The target was the SpoIIAA-like protein from Pontibacter.

Target sequence: MVTPIPAATHDTPMREFKSATGKTYLTISHDKKNRWIYNNWTGYVSTDNVKVGSTSFLEVLQQTGCAFTLIDNRELVGPWDQSLEWIKNEWVPAAKKVGLRFYAHVVNKDTFAEAAALQMQDFVKGEFEMRVFYSMPDAQEWLQQQMSVPI

Starting nanobody, numbered sequentially along the chain: QVQLQESGGGLVQAGGSLTLSCAVSGLVNKIILTGWFRQAPGKEREFVAAIRSIFGETYYTDSVKGRFTISRDNAKNTVFLQMNSLKPEDTAVYYCAAAKNGEGDDYDLESGYDYWGQGTQVTVSS

Co-folded model of the target and the binder:
């Protein structure tokens, strides 16, 4: 029986980002079956890591034309709120311009990652649809529902 | 289908300046990276400079840092290479290149680019 796995074993990531110590902090995958771009952030990240990875994520959206995204921050450790000013002023306008429409953001409750995600959700209002989730199935279901809505 | 046309090459004295232009046409909306490479006689083609499309981040080979500036005019779909303080060692054919399918982190590799111009000659005399 083949077990469905979120991109790591059957769909190699399009991009992999490693810290100076060689530890992977971000993978970006095009989940062609589910038709979204999947980001998996892991471990501690610097503001520079966020900038490098998030820029490449936009390039992937530009290259694929995909408007549906799933951001998995359940393995992200520590705060990323020092990146929020750059995200608000630079990344969000660029994401809208390259055609991002749906941004499902998965975190664990009561974490620094959750706190930053809720701040981001507030300032992206009116730019694209961002929604914070506490489970992968809920986020995936939401994205699937958005794909079923006629334009 | 992207087409690249270089211009602005020529003969210049050492210490002088030139601006190269690369006009990009066709399906330009998907280009993530535009760069310049050069090939001196008898040498392999080498990376000079590149610029990313989304935020305009720039990269330079060490020998041109502080002397060359790459820039972009999105309204005209044109990428420029401003070359100052030119040296005889800068003499080469300069090629514009564009990446549609690359990963962006291979900005200094020829394999990271999908489209190439025909080149423009730059000659720096003593």
């Amino acid at each position: 029986m083949v077990t469905p796995i979120p991109a790591a074993t059957h769909d190699t990531p399009m991009r992999e980002f490693k810290s100076a110590t060689g530890k992977t902090y971000l993978t970006i995958s095009h989940d062609k079956k589910n038709r979204w771009i999947y980001n998996n952030w892991t471990g501690y990240v610097s503001t520079d890591n966020v900038k490098v990875g998030s820029t490449s994520f936009l390039e992937v959206l530009q290259q694929t034309g995909c408007a549906f995204t799933l951001i998995d921050n359940r393995e992200l450790v520590g705060p990323w709120d020092q990146s929020l000013e750059w995200i608000k002023n630079e990344w969000v306008p660029a994401a809208k311009k390259v055609g991002l429409r749906f941004y499902a953001h998965v975190v664990n409750k009561d974490t620094f990652a959750e706190a930053a995600a809720l701040q981001m959700q507030d300032f992206v209002k009116g730019e694209f649809e961002m929604r914070v989730f506490y489970s992968m199935p809920d986020a995936q279901e939401w994205l699937q529902q958005q794909m079923s809505v006629p334009i | 289908q992207v087409q690249l046309q270089e211009s602005g090459g020529g003969l210049v004295q050492a210490g002088g300046s030139l601006t190269l232009s690369c006009a990009v046409s066709g399906l330009v909306n998907k280009i993530i990276l535009t760069g310049w490479f050069r090939q001196a006689p008898g040498k392999e083609r080498e990376f000079v400079a590149a610029i990313r499309s989304i935020f305009g981040e720039t990269y330079y080979t060490d020998s041109v840092k502080g002397r060359f500036t790459i820039s972009r005019d999105n309204a005209k779909n044109t990428v420029f290479l401003q070359m100052n303080s030119l040296k005889p060692e800068d003499t080469a054919v300069y090629y514009c290149a564009a990446a549609k399918n690359g990963e962006g982190d291979d900005y200094d590799l020829e394999s990271g680019y999908d489209y190439w111009g025909q080149g423009t000659q730059v000659t720096v005399s003593s």

All structures and binding changes were computed predictions, not measurements.

The first mutant combined Gly102 to Leu and Glu103 to Pro in CDR3; the predicted verdict was detrimental. Gly102 had made backbone hydrogen bonds to target Arg15 and Gln63, while Glu103 rested against that arginine. The mutant could not be placed reliably, leaving its contacts unknown, and the starting design remained the running best.

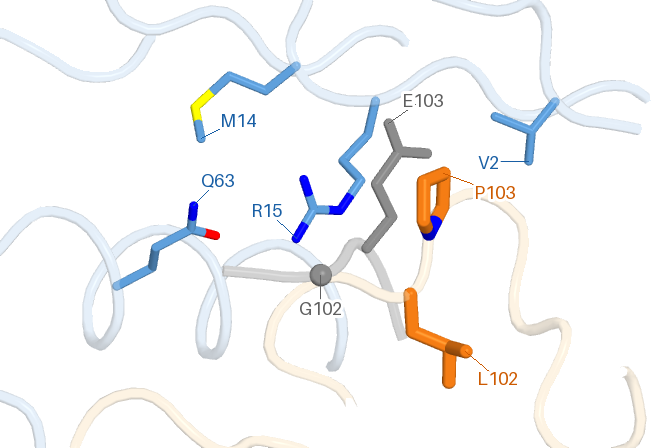
Gly102 to Leu and Glu103 to Pro, with old side chains gray, new ones orange, and target Met14, Arg15 and Gln63 blue. These views use one predicted model apiece and draw its polar contacts as dashes; a bond that most other predictions lack is treated as absent in the text.

Ile31 to Val, Ile32 to Trp, Arg52 to Glu and Phe55 to Tyr were together predicted to make the nanobody bind far worse. In CDR1, Ile31 had grazed target Gln62, and Ile32 had leaned on Glu59 and Gln63. In CDR2, Arg52 had formed a salt bridge with target Glu59, and Phe55 had nestled among helical residues. No dependable complex emerged. Placing like charges together at the former salt bridge was a plausible cause, though not tested alone.

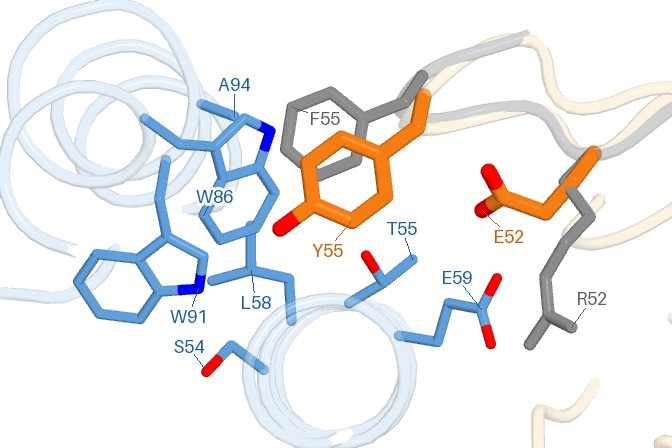
Phe55 to Tyr and Arg52 to Glu, overlaid on the earlier pose, with target Leu58, Glu59, Trp86 and Trp91.

The Phe55 to Leu mutant was a worse predicted binder than the running best. The ring had occupied a largely hydrophobic patch formed by target Thr55, Leu58, Trp86, Glu90, Trp91 and Ala94. In this background the smaller leucine may have covered it less well, although the mutant's placement was too uncertain to tell.

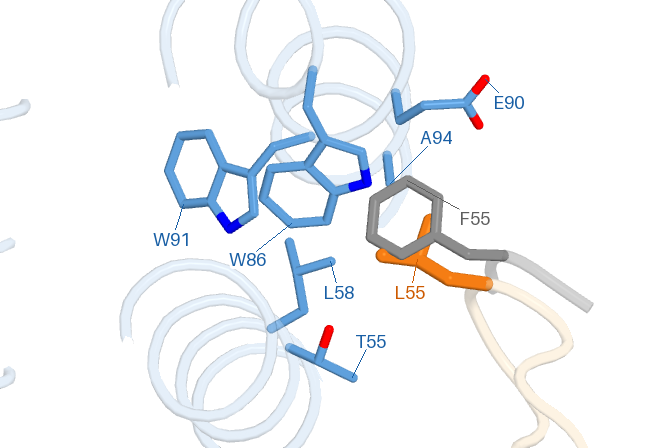
Phe55 to Leu, with target Thr55, Leu58, Trp86 and Trp91.

Gly104 to Tyr was a gain for modelled binding. This CDR3 glycine had made no lasting contact, whereas tyrosine lay against target Phe17, on a strand, and Val52, Thr55 and Ser56, on a helix. The newly buried surface probably outweighed the loss of binder Gly102's hydrogen bond to target Gln63. This mutant became the running best.

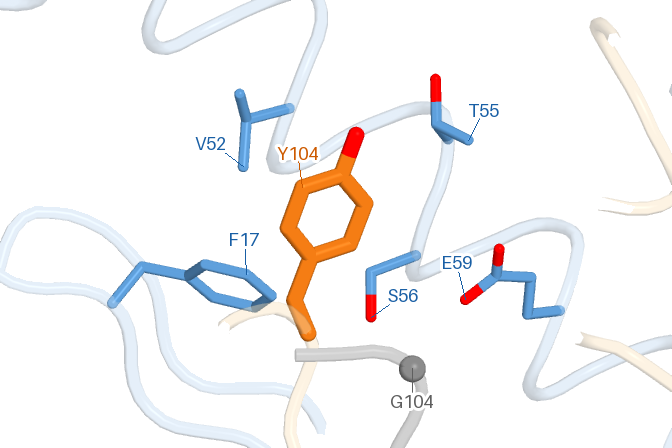
Gly104 to Tyr, with target Phe17, Val52, Thr55 and Ser56.

For the binder carrying Asn29 to Arg, Ile31 to Gln, Asn101 to Gln and Glu103 to Gly, computed association was strongly disfavored relative to the running best. Asn29's backbone had hydrogen-bonded to target Gln62, which Ile31 brushed. Asn101 had lightly touched target Arg15 and Gln63, and Glu103 the strand from Met14 to Glu16. These modest contacts did not explain so large a loss, and the mutant had no trustworthy pose.

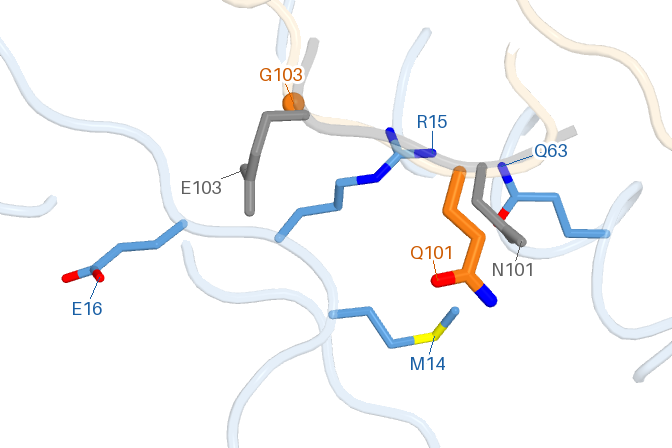
Asn101 to Gln and Glu103 to Gly, with target Met14, Arg15, Glu16 and Gln63.

The predicted outcome of Ser53 to Trp with Phe55 to Leu, both in CDR2, was improved engagement. Neither residue at position 53 held a target contact. Leu55 kept target Thr55, Leu58 and Trp86, a smaller footprint than the ring's, while target Gln62 gained a hydrogen bond from binder Lys30's backbone and contact with binder Ile54. Since leucine alone had lost earlier, Trp53 or the inherited Tyr104 may have changed how the loop sat. Both substitutions were carried forward.

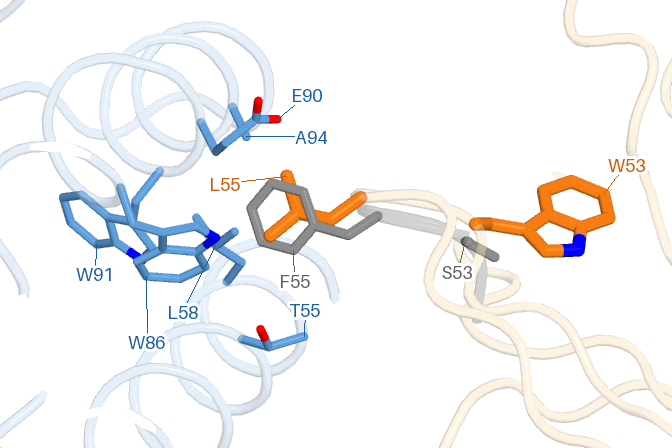
Phe55 to Leu and Ser53 to Trp, with target Thr55, Leu58, Trp86 and Trp91.

Ile54 to Gly was paired with Tyr104 to Ile; the computed verdict was strongly detrimental. Ile54 had pressed against target Leu58, Glu59, Gln62 and Val98, and Tyr104 had covered the patch around target Phe17. The mutant found no convincing orientation. Shrinking both side chains probably sacrificed buried surface, but their effects could not be separated.

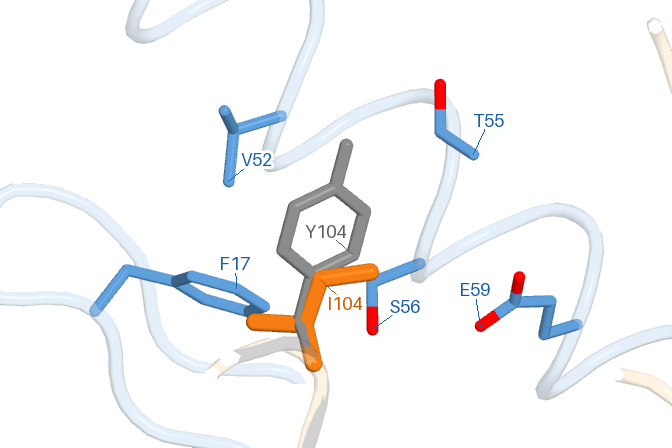
Tyr104 to Ile, overlaid on the earlier pose, with target Phe17, Val52, Thr55 and Ser56.

Glu57 to Leu with Glu103 to Asp made the nanobody bind worse in the prediction. Position 57, in CDR2, traded contact with target Lys51 for Thr55, and the shorter Asp103 lost faint contacts with target Met14 and Arg15. Hydrogen bonds also disappeared from binder Lys30 to target Gln62 and Gln63, and from binder Ile31 to Gln62. That loosening of CDR1 may have explained the decline, and neither substitution was kept.

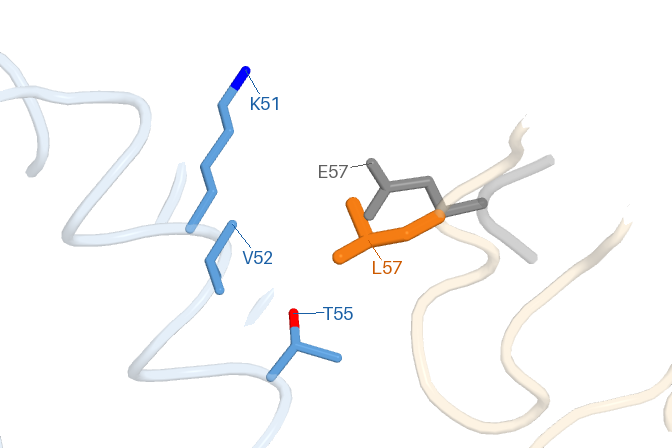
Glu57 to Leu, with target Lys51, Val52 and Thr55.

The mutant with Glu57 to Leu, Gly102 to Leu, Glu103 to Pro and Tyr104 to Asn was a better predicted binder than the running best. Leu57 lay across target Lys51, Val52 and Thr55, whose aliphatic portions suit a nonpolar neighbor. Leu102 only skimmed target Arg15, losing glycine's hydrogen bond, and Asn104 gave up tyrosine's patch for a light touch on target Glu16. In exchange, Pro103 formed a backbone-to-backbone hydrogen bond with Glu16, and binder Asp105 settled against target Phe17.

Binder Leu55 also gained target Trp91 and lost Leu58, while binder Lys30 and Ile31 lost their backbone bonds to target Gln62. Three of these substitutions had appeared in losing mutants, suggesting that the new arrangement depended on the combination. All four entered the running best.

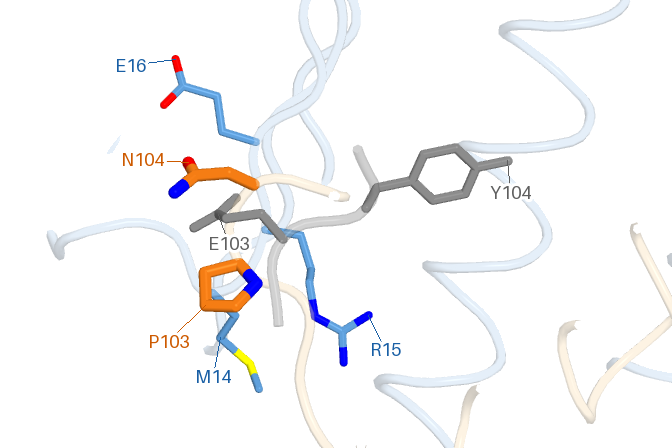
Tyr104 to Asn and Glu103 to Pro, the old binder overlaid on the new pose, with target Met14, Arg15 and Glu16.

Leu55 to Tyr, Tyr59 to Phe, Leu102 to Glu and Asp105 to Leu amounted to a large loss for predicted binding. Leu55 had sat against the target's Trp86 and Trp91, and Asp105 against its Phe17; Tyr59 and Leu102 had merely grazed target Val52 and Arg15, respectively. No reliable new contacts could be read. Tyrosine's hydroxyl may have suited the tryptophan patch poorly, but Tyr55 had again arrived with other substitutions.

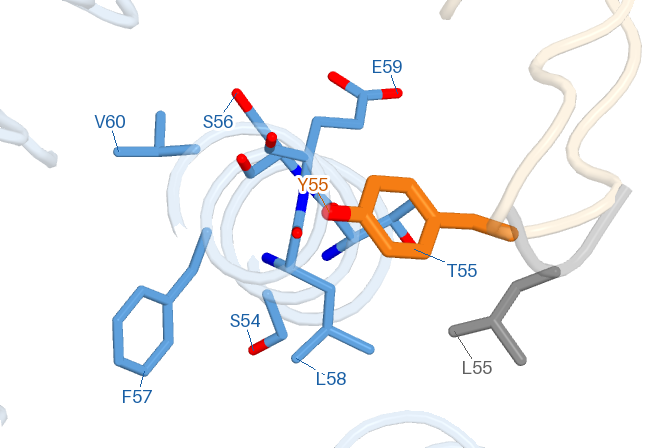
Leu55 to Tyr, overlaid on the earlier pose, with target Thr55, Leu58 and Glu59.

With Leu33 to Ile, modelled association was on par with the running best. Neither side chain at this CDR1 position consistently reached the target, so the conservative swap probably had little to disturb. Leu33 stayed.

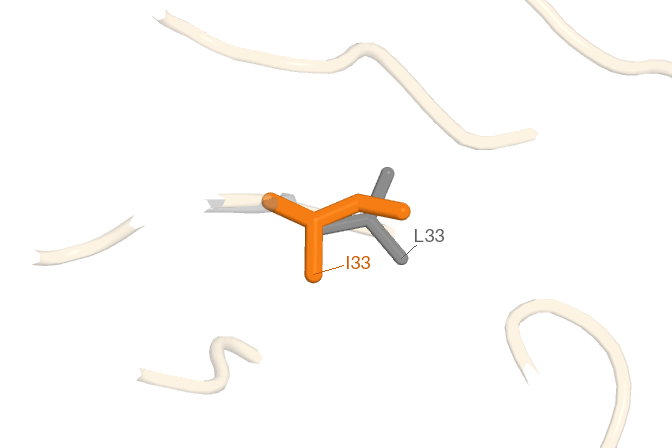
Leu33 to Ile, with no target residue near enough to draw.

Lys30 to Phe brought essentially no change in predicted engagement. Both residues only brushed target Gln63, suggesting that this CDR1 side chain was too peripheral for charge or aromaticity to matter much. Lys30 was retained.

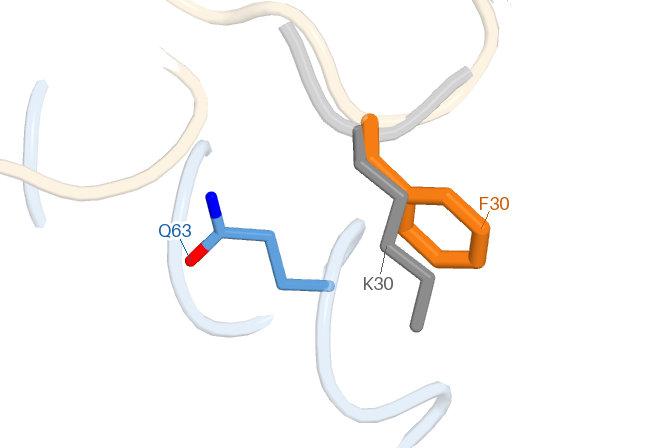
Lys30 to Phe, with target Gln63.

For Leu55 to Gly, the predicted verdict was severely detrimental. Leucine had contacted target Thr55, Trp86, Glu90, Trp91 and Ala94, and glycine held none of them. A new contact between binder Arg52 and target Thr55 did not compensate. This lone substitution pointed to hydrophobic burial at binder position 55 as an anchor, though glycine may also have loosened the loop.

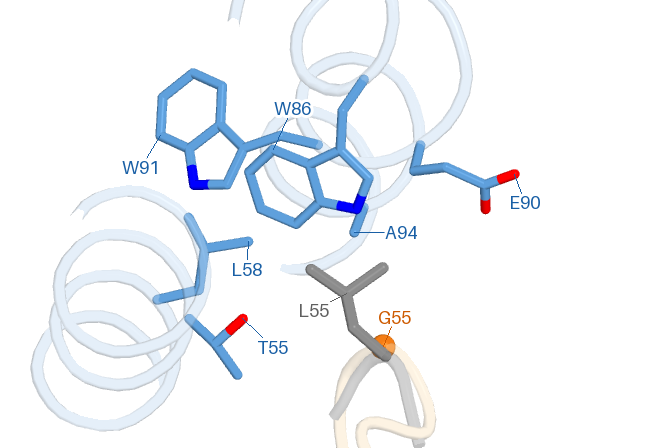
Leu55 to Gly, with target Thr55, Trp86, Trp91 and Ala94.

Ile54 to Val, Leu55 to Arg, Leu57 to Tyr and Asp105 to Lys were computed to make the nanobody bind far worse. The original CDR2 trio had formed a nonpolar face against the target helices, and Asp105 had touched target Phe17. The mutant's position was unresolved. A charged arginine in the tryptophan patch was a likely liability, although any of the four could have contributed.

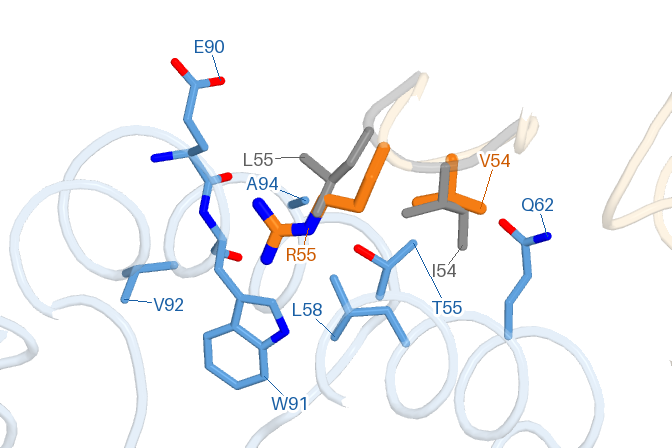
Leu55 to Arg and Ile54 to Val, overlaid on the earlier pose, with target Thr55, Leu58, Gln62 and Trp91.

Val28 to Thr, Leu55 to Gly, Asn104 to Tyr and Leu109 to Ser were a heavy loss for modelled binding. Positions 28, in CDR1, and 109, in CDR3, had no stable target contact before or after. Gly55 again lost the tryptophan patch as binder Arg52 met target Thr55, and that substitution probably sufficed to explain the result. Tyr104 neither kept asparagine's touch on target Glu16 nor recovered its former patch, suggesting that its earlier benefit depended on the surrounding loops.

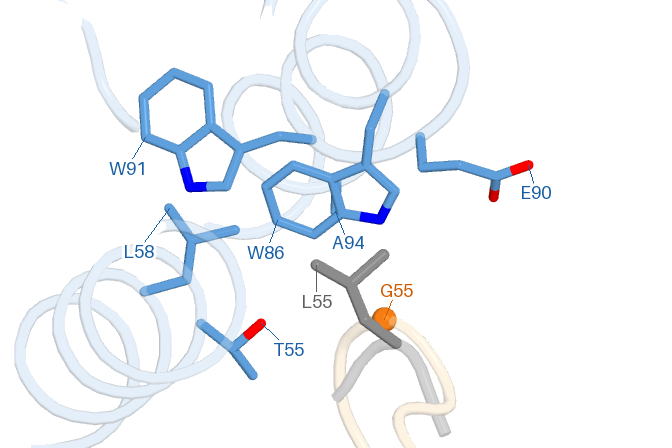
Leu55 to Gly, with target Leu58, Trp86, Glu90 and Trp91.

The overall best was the ninth mutant, carrying Ser53 to Trp, Phe55 to Leu, Glu57 to Leu, Gly102 to Leu, Glu103 to Pro and Gly104 to Asn. It had a confidently modelled interface and was predicted to bind far better than the start.

Final sequence: QVQLQESGGGLVQAGGSLTLSCAVSGLVNKIILTGWFRQAPGKEREFVAAIRWILGLTYYTDSVKGRFTISRDNAKNTVFLQMNSLKPEDTAVYYCAAAKNLPNDDYDLESGYDYWGQGTQVTVSS

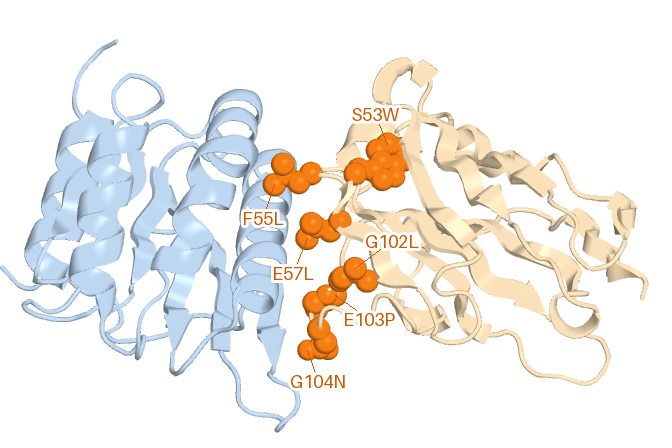
The final complex, with the target pale blue, the binder pale orange and side chains differing from the start as orange spheres.

The predictions favored a nonpolar CDR2 face against the target helices: Ile54 beside target Leu58, Leu55 against Trp86 and Trp91, and Leu57 across Lys51, Val52 and Thr55. The evidence was clearest at binder position 55, where phenylalanine or leucine served depending on the background. Target Glu59 was met by the binder's positive Arg52 and by Ile32, though neither was tested alone. CDR3 engaged the target strand either through an aromatic Tyr104 on Phe17 or, in the best design, through Pro103's backbone bond to Glu16 and Asp105's contact with Phe17.

The predictions argued most directly against glycine at binder position 55. Tyrosine or arginine there, glycine at 54 and a negative charge at 52 also looked worth avoiding, although each appeared only alongside other substitutions.